# A minibinder against the hydroxylase Syncc9605_1577

A helical proline marked this site on the Synechococcus PKHD-type hydroxylase Syncc9605_1577, lying against both the second and third helices of a 71-residue minibinder. All structures and binding effects here were computed, so they are plausible estimates rather than measurements.

Target sequence: MEFLTHSLLPLHEVCALQQRLSAPNLPWRDGRLTAGDQAALVKKNYQLDPNAELSLAISNCISTALTSDPLVKSFSLVRKVHSLLVSRSSAGESYGWHVDNPFSRNGRRDLSFTCFLSDEDSYEGGSLMIQTGGEDTKEFRLPPGQVVLYPSSTLHCVTPVLSGDRYVCVGWIESYVKAADDRSMLFNIDAGARGLLARHGRSDELDLIFQSYTNAVRRLSS

Starting binder: SRREELFDEIQELYEELLEEVDDEQELYQVRYYYGYAQEAYYQGEDDEETEDQLQMVVDYFRDVLERLRRR

This is the structural model for those sequences.
Amino acid sequence: MEFLTHSLLPLHEVCALQQRLSAPNLPWRDGRLTAGDQAALVKKNYQLDPNAELSLAISNCISTALTSDPLVKSFSLVRKVHSLLVSRSSAGESYGWHVDNPFSRNGRRDLSFTCFLSDEDSYEGGSLMIQTGGEDTKEFRLPPGQVVLYPSSTLHCVTPVLSGDRYVCVGWIESYVKAADDRSMLFNIDAGARGLLARHGRSDELDLIFQSYTNAVRRLSS
Amino acid sequence: SRREELFDEIQELYEELLEEVDDEQELYQVRYYYGYAQEAYYQGEDDEETEDQLQMVVDYFRDVLERLRRR
Repeated sequence: MEFLTHSLLPLHEVCALQQRLSAPNLPWRDGRLTAGDQAALVKKNYQLDPNAELSLAISNCISTALTSDPLVKSFSLVRKVHSLLVSRSSAGESYGWHVDNPFSRNGRRDLSFTCFLSDEDSYEGGSLMIQTGGEDTKEFRLPPGQVVLYPSSTLHCVTPVLSGDRYVCVGWIESYVKAADDRSMLFNIDAGARGLLARHGRSDELDLIFQSYTNAVRRLSS
Repeated sequence: SRREELFDEIQELYEELLEEVDDEQELYQVRYYYGYAQEAYYQGEDDEETEDQLQMVVDYFRDVLERLRRR
């Protein structure tokens, strides 16, 4: 599994955040302030001041959800969530193809995530595009409160917003398991085993699978 | 008991979700959470941590149903 999409925030929480994001006089700053040299050449959007009260509230909400959700924990093997930013893209704004820097002073960037905060029908364009292992790209334009997680080594962009305002929260995960291929293997084992458990109940065979999974996680963690 | 009440509700919600979810990716996630709840209920301790795990699944299943019914 190269990426995960998931319903992260309940509807009532995201509706409350949307109302706060519509407030006037929020401290929006140039999005290029947080881009590396190559990414800054292709980044055209705004970000909420990370020290603003609303930024801290959104960051805490999303970090707590990411670190407590068992599916997200299985996919990411999250050690910590860091460097969260609330981003706004309006008509004519975009973010060209790039790969994120491998680390920051806050930690390694093993996975990237984008949590969507705008209603789908409140803007046009503004799709997150990621390059998959094939020749194809995958497009993400998720409902509010939904998140996509993908390896930070992935080439990605945000297509131009044609109308309206695209609000997202982006950030990074430092994982206990550095290699994306190892995380993908471990996730497939865990998700497959839990699916079999749901369908068939506990068995000696599943016990061996879960024991092996636990020790594989132990072996591959750093 | 509280744990039994939570698991009974999870089973009811799970059966409703199996009837209403037609997206394969949503379905595998619903099954993942049901497997997680089975592990917590049958193998977990009879304690507050297990109740919190089961409550989280109830809340998730309710939210998924709410979103489906708004579509």

That proline, target Pro70, met binder Tyr32, Tyr33, Tyr36 and Met56. The binder's second helix also reached the target's N-terminal strand and the helix carrying Arg194, while its third ran past target Leu11. Each candidate was built on the working design, the best so far, and its replacements were kept only if the prediction improved.

## Along the second and third helices

Following Gln29 to Asn and Glu39 to Gly, predicted binding was slightly enhanced, and both were kept. Asn29 retained the hydrogen bond to target Thr5's backbone but lost that to His6, while Gly39 gave up a salt bridge with target Arg194. These losses did not explain the gain.

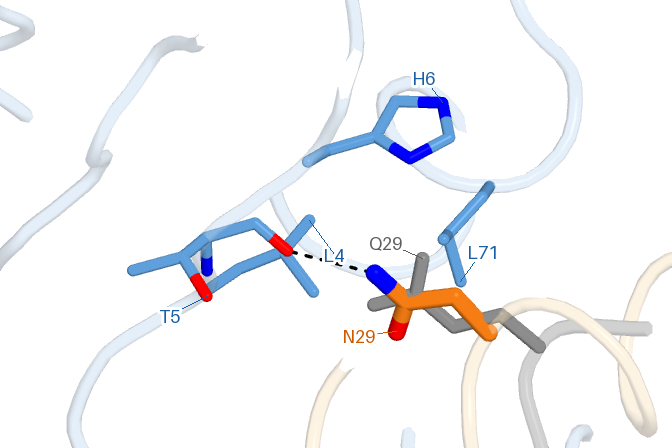
Gln29 to Asn, with the old side chain gray, the new one orange, and target Thr5, His6 and Leu71 blue. Only one of the repeated predictions is pictured each time, with dashes for its possible hydrogen bonds; the text counts only contacts that most of the models share.

The mutant carrying Tyr32 to Gly and Arg67 to Phe was expected to bind far less avidly than the working design. Tyr32 had hydrogen-bonded to target Asp190 and Arg194, and Arg67 to the target backbone at Leu9 and Pro144. Neither new residue offered those polar groups, but the binder could not be placed reliably, leaving the cause uncertain.

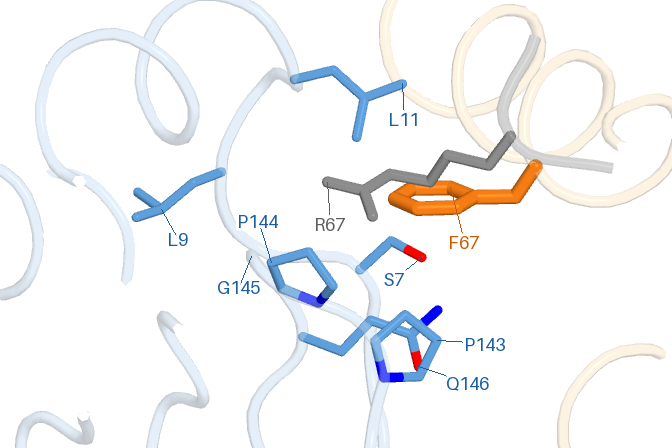
Arg67 to Phe, near target Leu9, Leu11 and Pro144.

For this binder, Arg31 to Leu with Met56 to Tyr was modelled as binding-neutral, and neither was kept. Leu31 found target Ala198 and Arg199, and Tyr56 added a hydrogen bond to target Asp69. Binder Tyr28, however, left target Met1, Phe187 and Ala191, perhaps cancelling the gains.

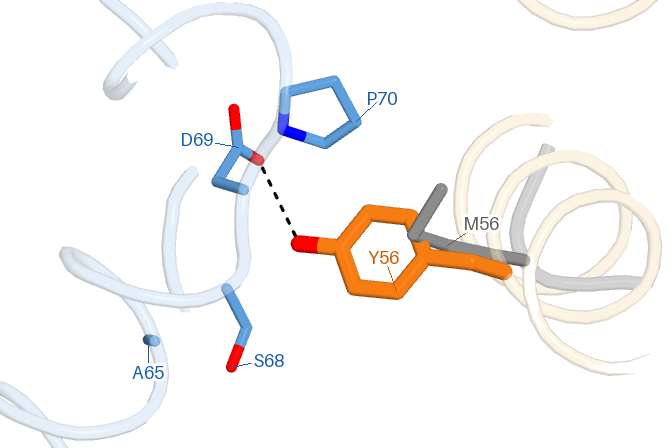
Met56 to Tyr, beside target Asp69 and Pro70.

## The N-terminal strand and the surface around Asp190

Gln25 to Leu made the binder worse in the prediction. Glutamine had rested against target Thr5, which leucine only grazed, and binder Tyr32 lost its hydrogen bond to target Arg194. A hydrocarbon side chain probably suited this polar stretch of strand poorly.

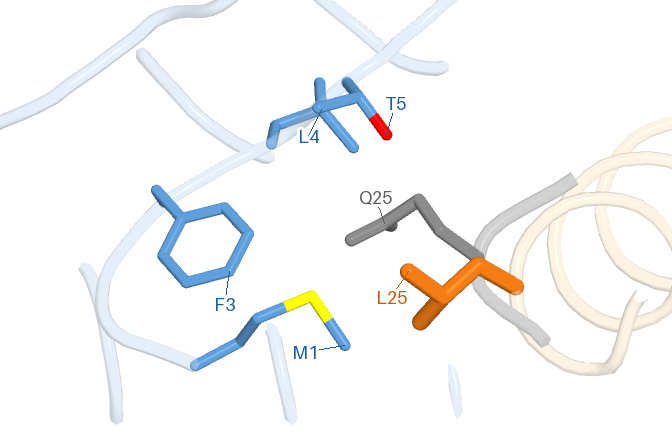
Gln25 to Leu, near target Phe3, Leu4 and Thr5.

Following Tyr32 to Leu, computed binding was greatly reduced. Leucine still reached target Leu71, Ala191 and Arg194 and added Phe187, but lost Pro70, Ser74 and tyrosine's hydrogen bonds. Binder Tyr36 picked up a bond to target Asp190, apparently too little to replace a ring spanning this surface.

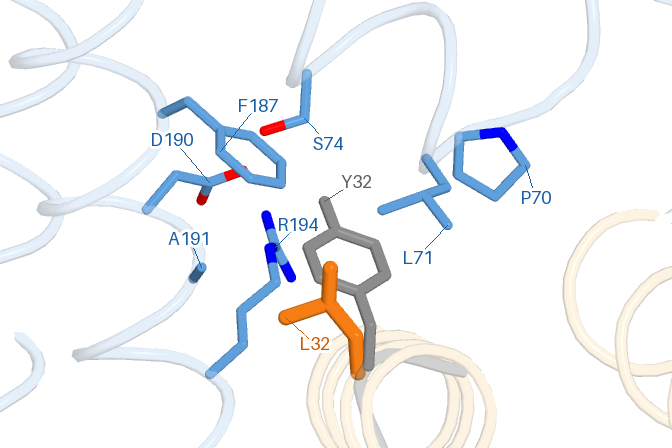
Tyr32 to Leu, among target Pro70, Leu71, Asp190 and Arg194.

The mutant with Tyr32 to Phe and Gln43 to Phe was expected to bind much as the working design did, and was set aside. Phe32 lost the hydroxyl's hydrogen bonds but stayed against target Pro70, Leu71 and Ser74, suggesting that the ring mattered most. Phe43's new contacts with target Leu197 and Gly201 could have masked a cost.

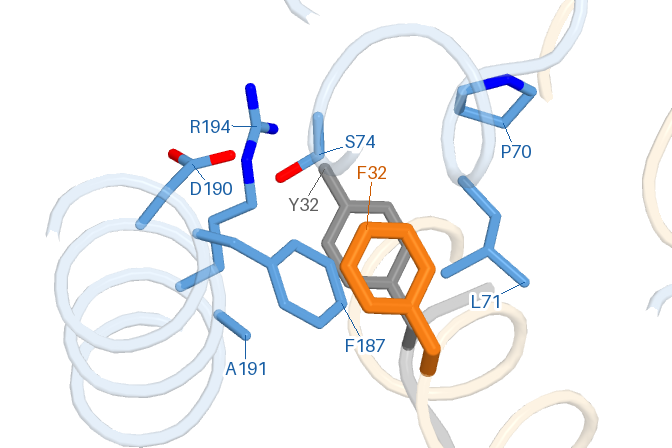
Tyr32 to Phe, among target Pro70, Ser74 and Phe187.

For this binder, Tyr28 to Arg helped predicted binding slightly and was carried forward. Arginine stayed against target Met1 but gave up Phe187 and Ala191, so the contacts offered no clear reason for the benefit.

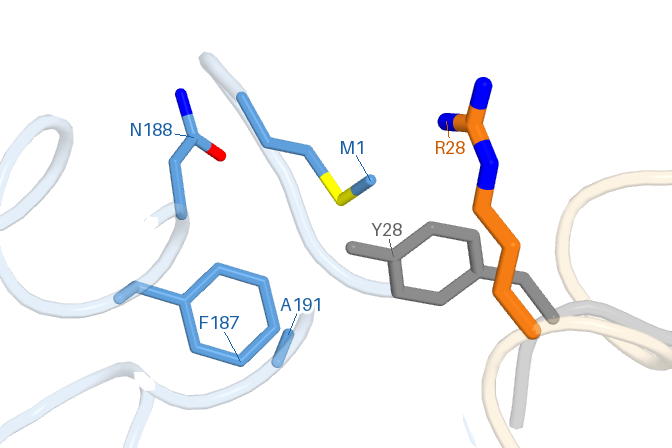
Tyr28 to Arg, near target Met1, Phe187 and Ala191.

## Around Thr5 and Leu71

Asn29 to Thr with Tyr36 to Val made modelled binding worse. Val36 preserved contact with target Pro70, but Thr29 lost the bond to target Thr5's backbone and only brushed His6 and Leu71. Threonine may have lacked the reach, although both replacements also introduced beta-branching, which helices generally disfavor.

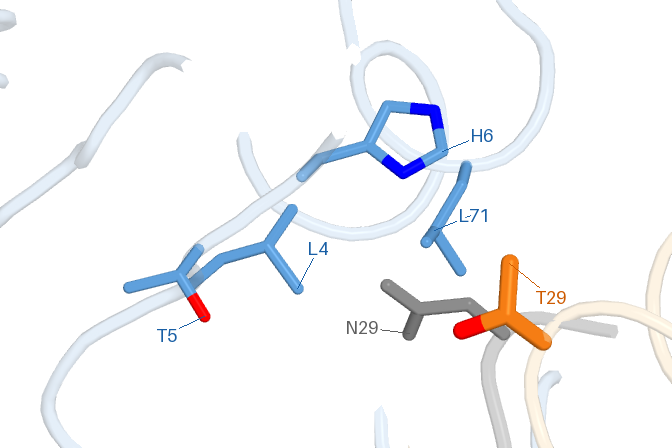
Asn29 to Thr, near target Thr5, His6 and Leu71.

Following Gln25 to Glu and Asn29 to His, predicted binding was reduced. Gln25 by now hydrogen-bonded to the target backbone at Phe3 and Thr5, whereas glutamate, lacking the amide's hydrogen donor, found no lasting partner. His29 kept target Leu71 but lost Thr5, so either replacement could have loosened the hold on the strand.

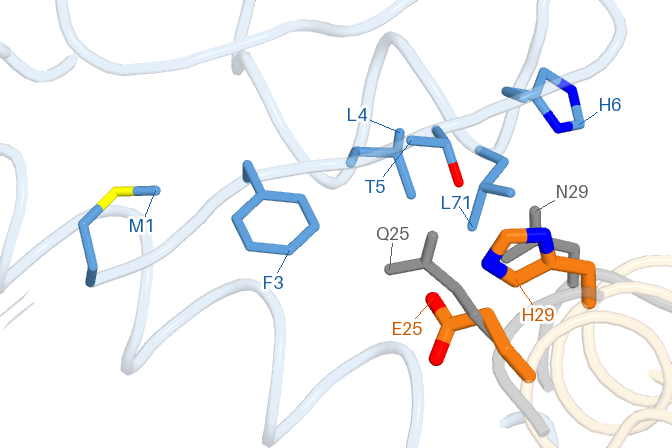
Gln25 to Glu and Asn29 to His, beside target Phe3, Thr5 and Leu71.

The mutant combining Gln25 to Ser and Gly35 to Met was expected to bind far less avidly. Serine bonded to target Thr5 but missed the strand's backbone. Met35 pressed against target Arg194 and Gly195, and binder Tyr32 came away from target Pro70, perhaps because the added bulk shifted the helix. The two effects could not be separated.

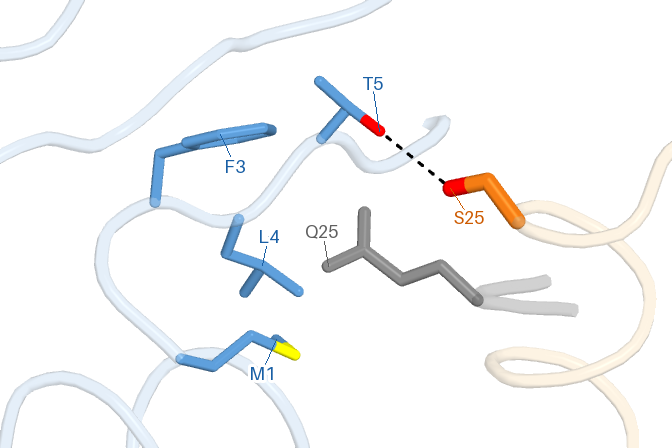
Gln25 to Ser, near target Phe3 and Thr5.

For this binder, Asn29 to Tyr hindered computed binding. Tyrosine kept the bond to target Thr5's backbone and added contact with Leu4, but binder Gln25 lost its packing and side-chain bond with Thr5. The large ring may have disturbed its neighbor one helical turn away.

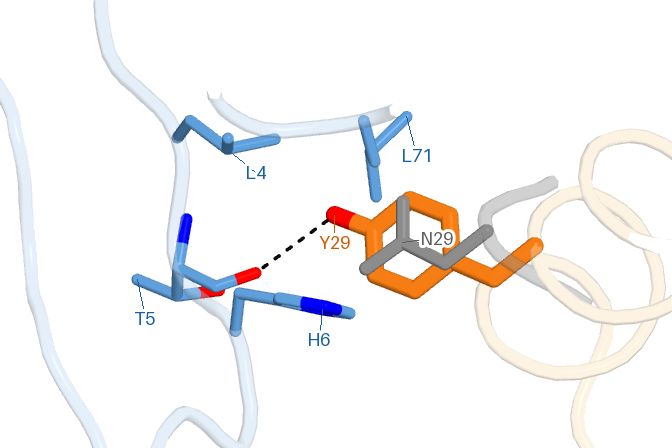
Asn29 to Tyr, beside target Leu4, Thr5 and Leu71.

## The face over Pro70

Tyr32 to Gln with Tyr36 to Trp made predicted binding far worse. Gln32 retained only target Ala191 and Arg194, and although Trp36 spanned target Pro70 and Arg194, binder Gln25 and Asn29 lost hydrogen bonds to target Thr5. A larger ring nearby apparently could not stand in for the one at position 32.

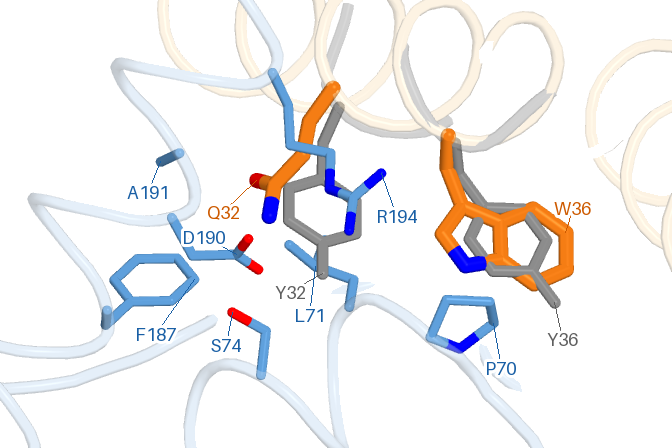
Tyr32 to Gln and Tyr36 to Trp, among target Pro70, Asp190 and Arg194.

Following Tyr33 to Met and Gln43 to Phe, modelled binding was slightly enhanced, and both entered the working design. Met33 kept target Pro70 while surrendering hydrogen bonds to His6 and Asp69. Phe43 lay against target Arg202, which glutamine had scarcely reached. Aromatic rings pair well with arginine, but Phe43 had also appeared in a neutral candidate, and neither replacement was tested alone.

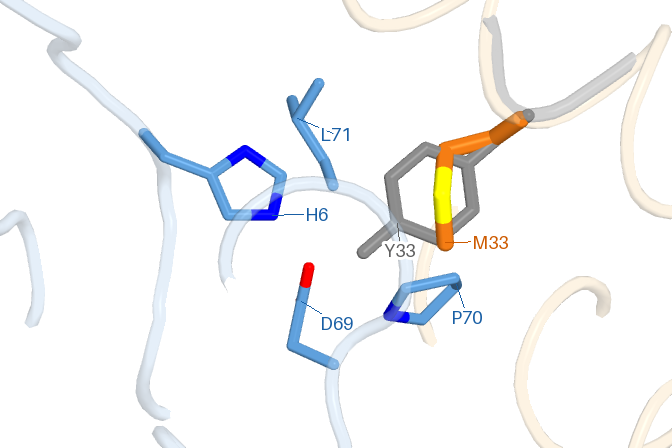
Tyr33 to Met, near target His6, Asp69 and Pro70.

The mutant with Tyr32 to His and Met56 to Glu was expected to bind less avidly. Histidine preserved the hydrogen bond to target Asp190 but lost Pro70 and Ser74, while Glu56 only skimmed the proline that methionine had covered. Uncovering that nonpolar ring was a plausible cost.

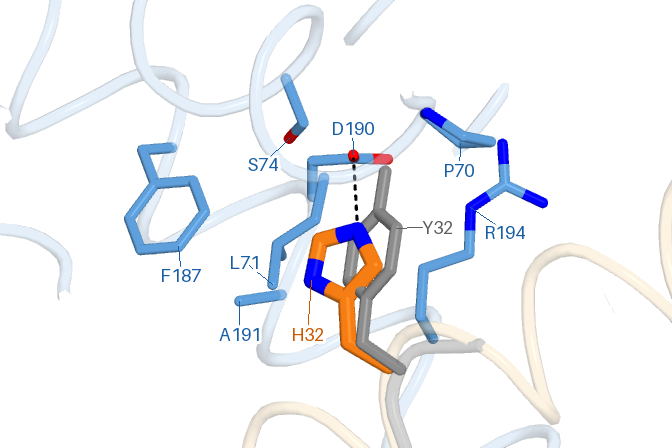
Tyr32 to His, among target Pro70, Ser74 and Asp190.

For this binder, Tyr32 to Met with Arg71 to Lys was predicted to hinder binding. Binder position 71 stayed clear of the target either way. Met32 was the likelier cause, since it kept target Leu71 and Ala191 but lost Pro70, Ser74, Asp190 and Arg194.

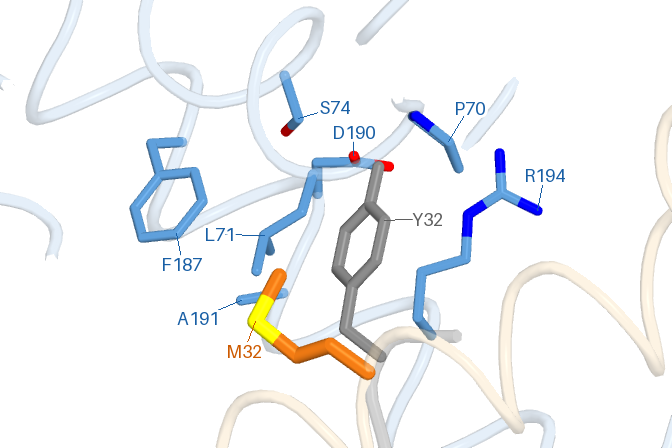
Tyr32 to Met, among target Leu71, Phe187 and Ala191.

Asn29 to Tyr with Tyr32 to Phe made computed binding worse. Phe32 preserved tyrosine's packing without the bond to target Asp190, while Tyr29 traded the bond to target Thr5 for contact with Met1 and Leu4. Tyr29 had already been unfavorable alone, so the missing hydroxyl was not necessarily responsible.

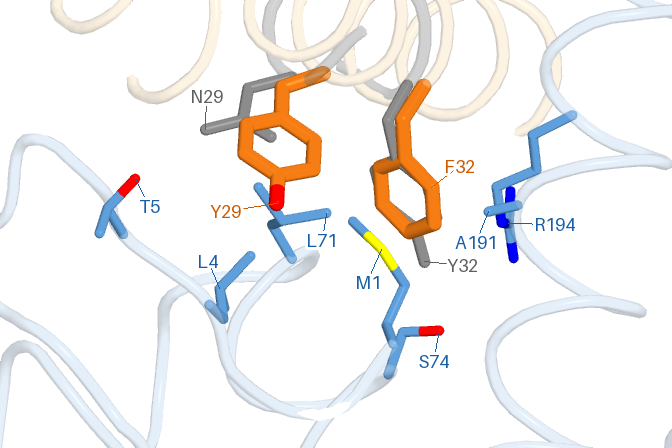
Asn29 to Tyr and Tyr32 to Phe, near target Leu4, Thr5, Leu71 and Arg194.

## From Leu197 to Arg202

Following Gln38 to Lys and Tyr42 to Asp, predicted binding was enhanced, and both were kept. Lys38 exchanged a hydrogen bond to target Ala198's backbone for packing against Leu197. Asp42 came just within reach of target Arg202, where tyrosine had made no stable contact, perhaps adding charge attraction. Farther away, binder Gln25 regained its bond to target Phe3's backbone.

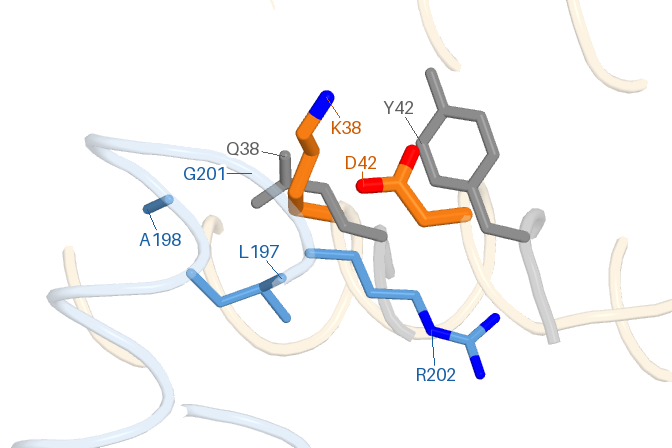
Gln38 to Lys and Tyr42 to Asp, beside target Leu197, Ala198 and Arg202.

The Arg31 to Leu mutant was expected to bind less avidly than the working design. Leucine met target Arg199 where arginine had no settled partner, but binder Gln25 and Tyr32 lost bonds to target Phe3 and Ser74, respectively. As in its earlier pairing with Tyr56, a local gain came with losses elsewhere, which here seemed to outweigh it.

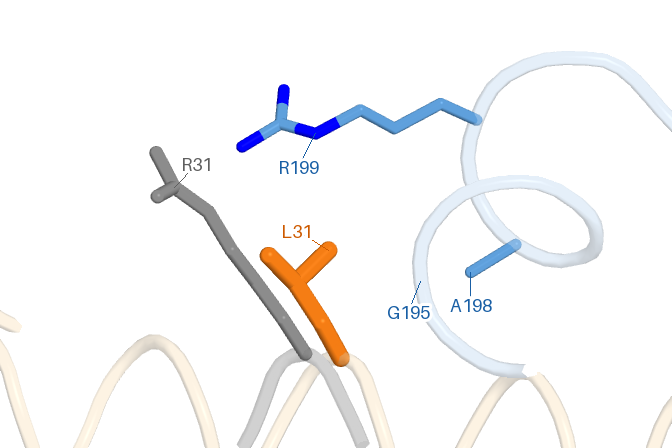
Arg31 to Leu, near target Gly195, Ala198 and Arg199.

## The whole interface

The best design carried Arg28, Asn29, Met33, Lys38, Gly39, Asp42 and Phe43. Its interface was modelled confidently, and it was predicted to bind far better than the starting binder.

Final binder: SRREELFDEIQELYEELLEEVDDEQELRNVRYMYGYAKGAYDFGEDDEETEDQLQMVVDYFRDVLERLRRR

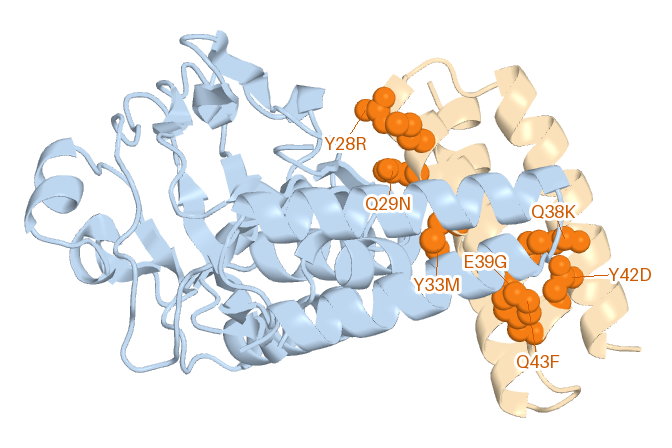
The final complex, with the target pale blue, the binder pale orange, and side chains that differ from the start as orange spheres.

Above all, the predictions favored a six-membered aromatic ring at binder position 32, between the target helices carrying Leu71 and Asp190. Tyrosine added hydrogen bonds, and phenylalanine seemed tolerable in one pairing, but every candidate with another residue there fared worse. Against the target strand at Phe3 and Thr5, they favored the neutral amides of binder Gln25 and Asn29.

Around that core, the preferred binder covered target Pro70 with Met33, Tyr36 and Met56, and met target Leu197 and Arg202 with Lys38's long chain, Phe43's ring and a nearby acidic Asp42. Its third helix lay along target Leu11, with binder Arg67 bonding to the target backbone, though these contributions were never isolated. The predictions argued against leucine at binder positions 25 and 31, tyrosine at 29 and, less certainly, bulk at 35, where new packing came at the expense of existing contacts.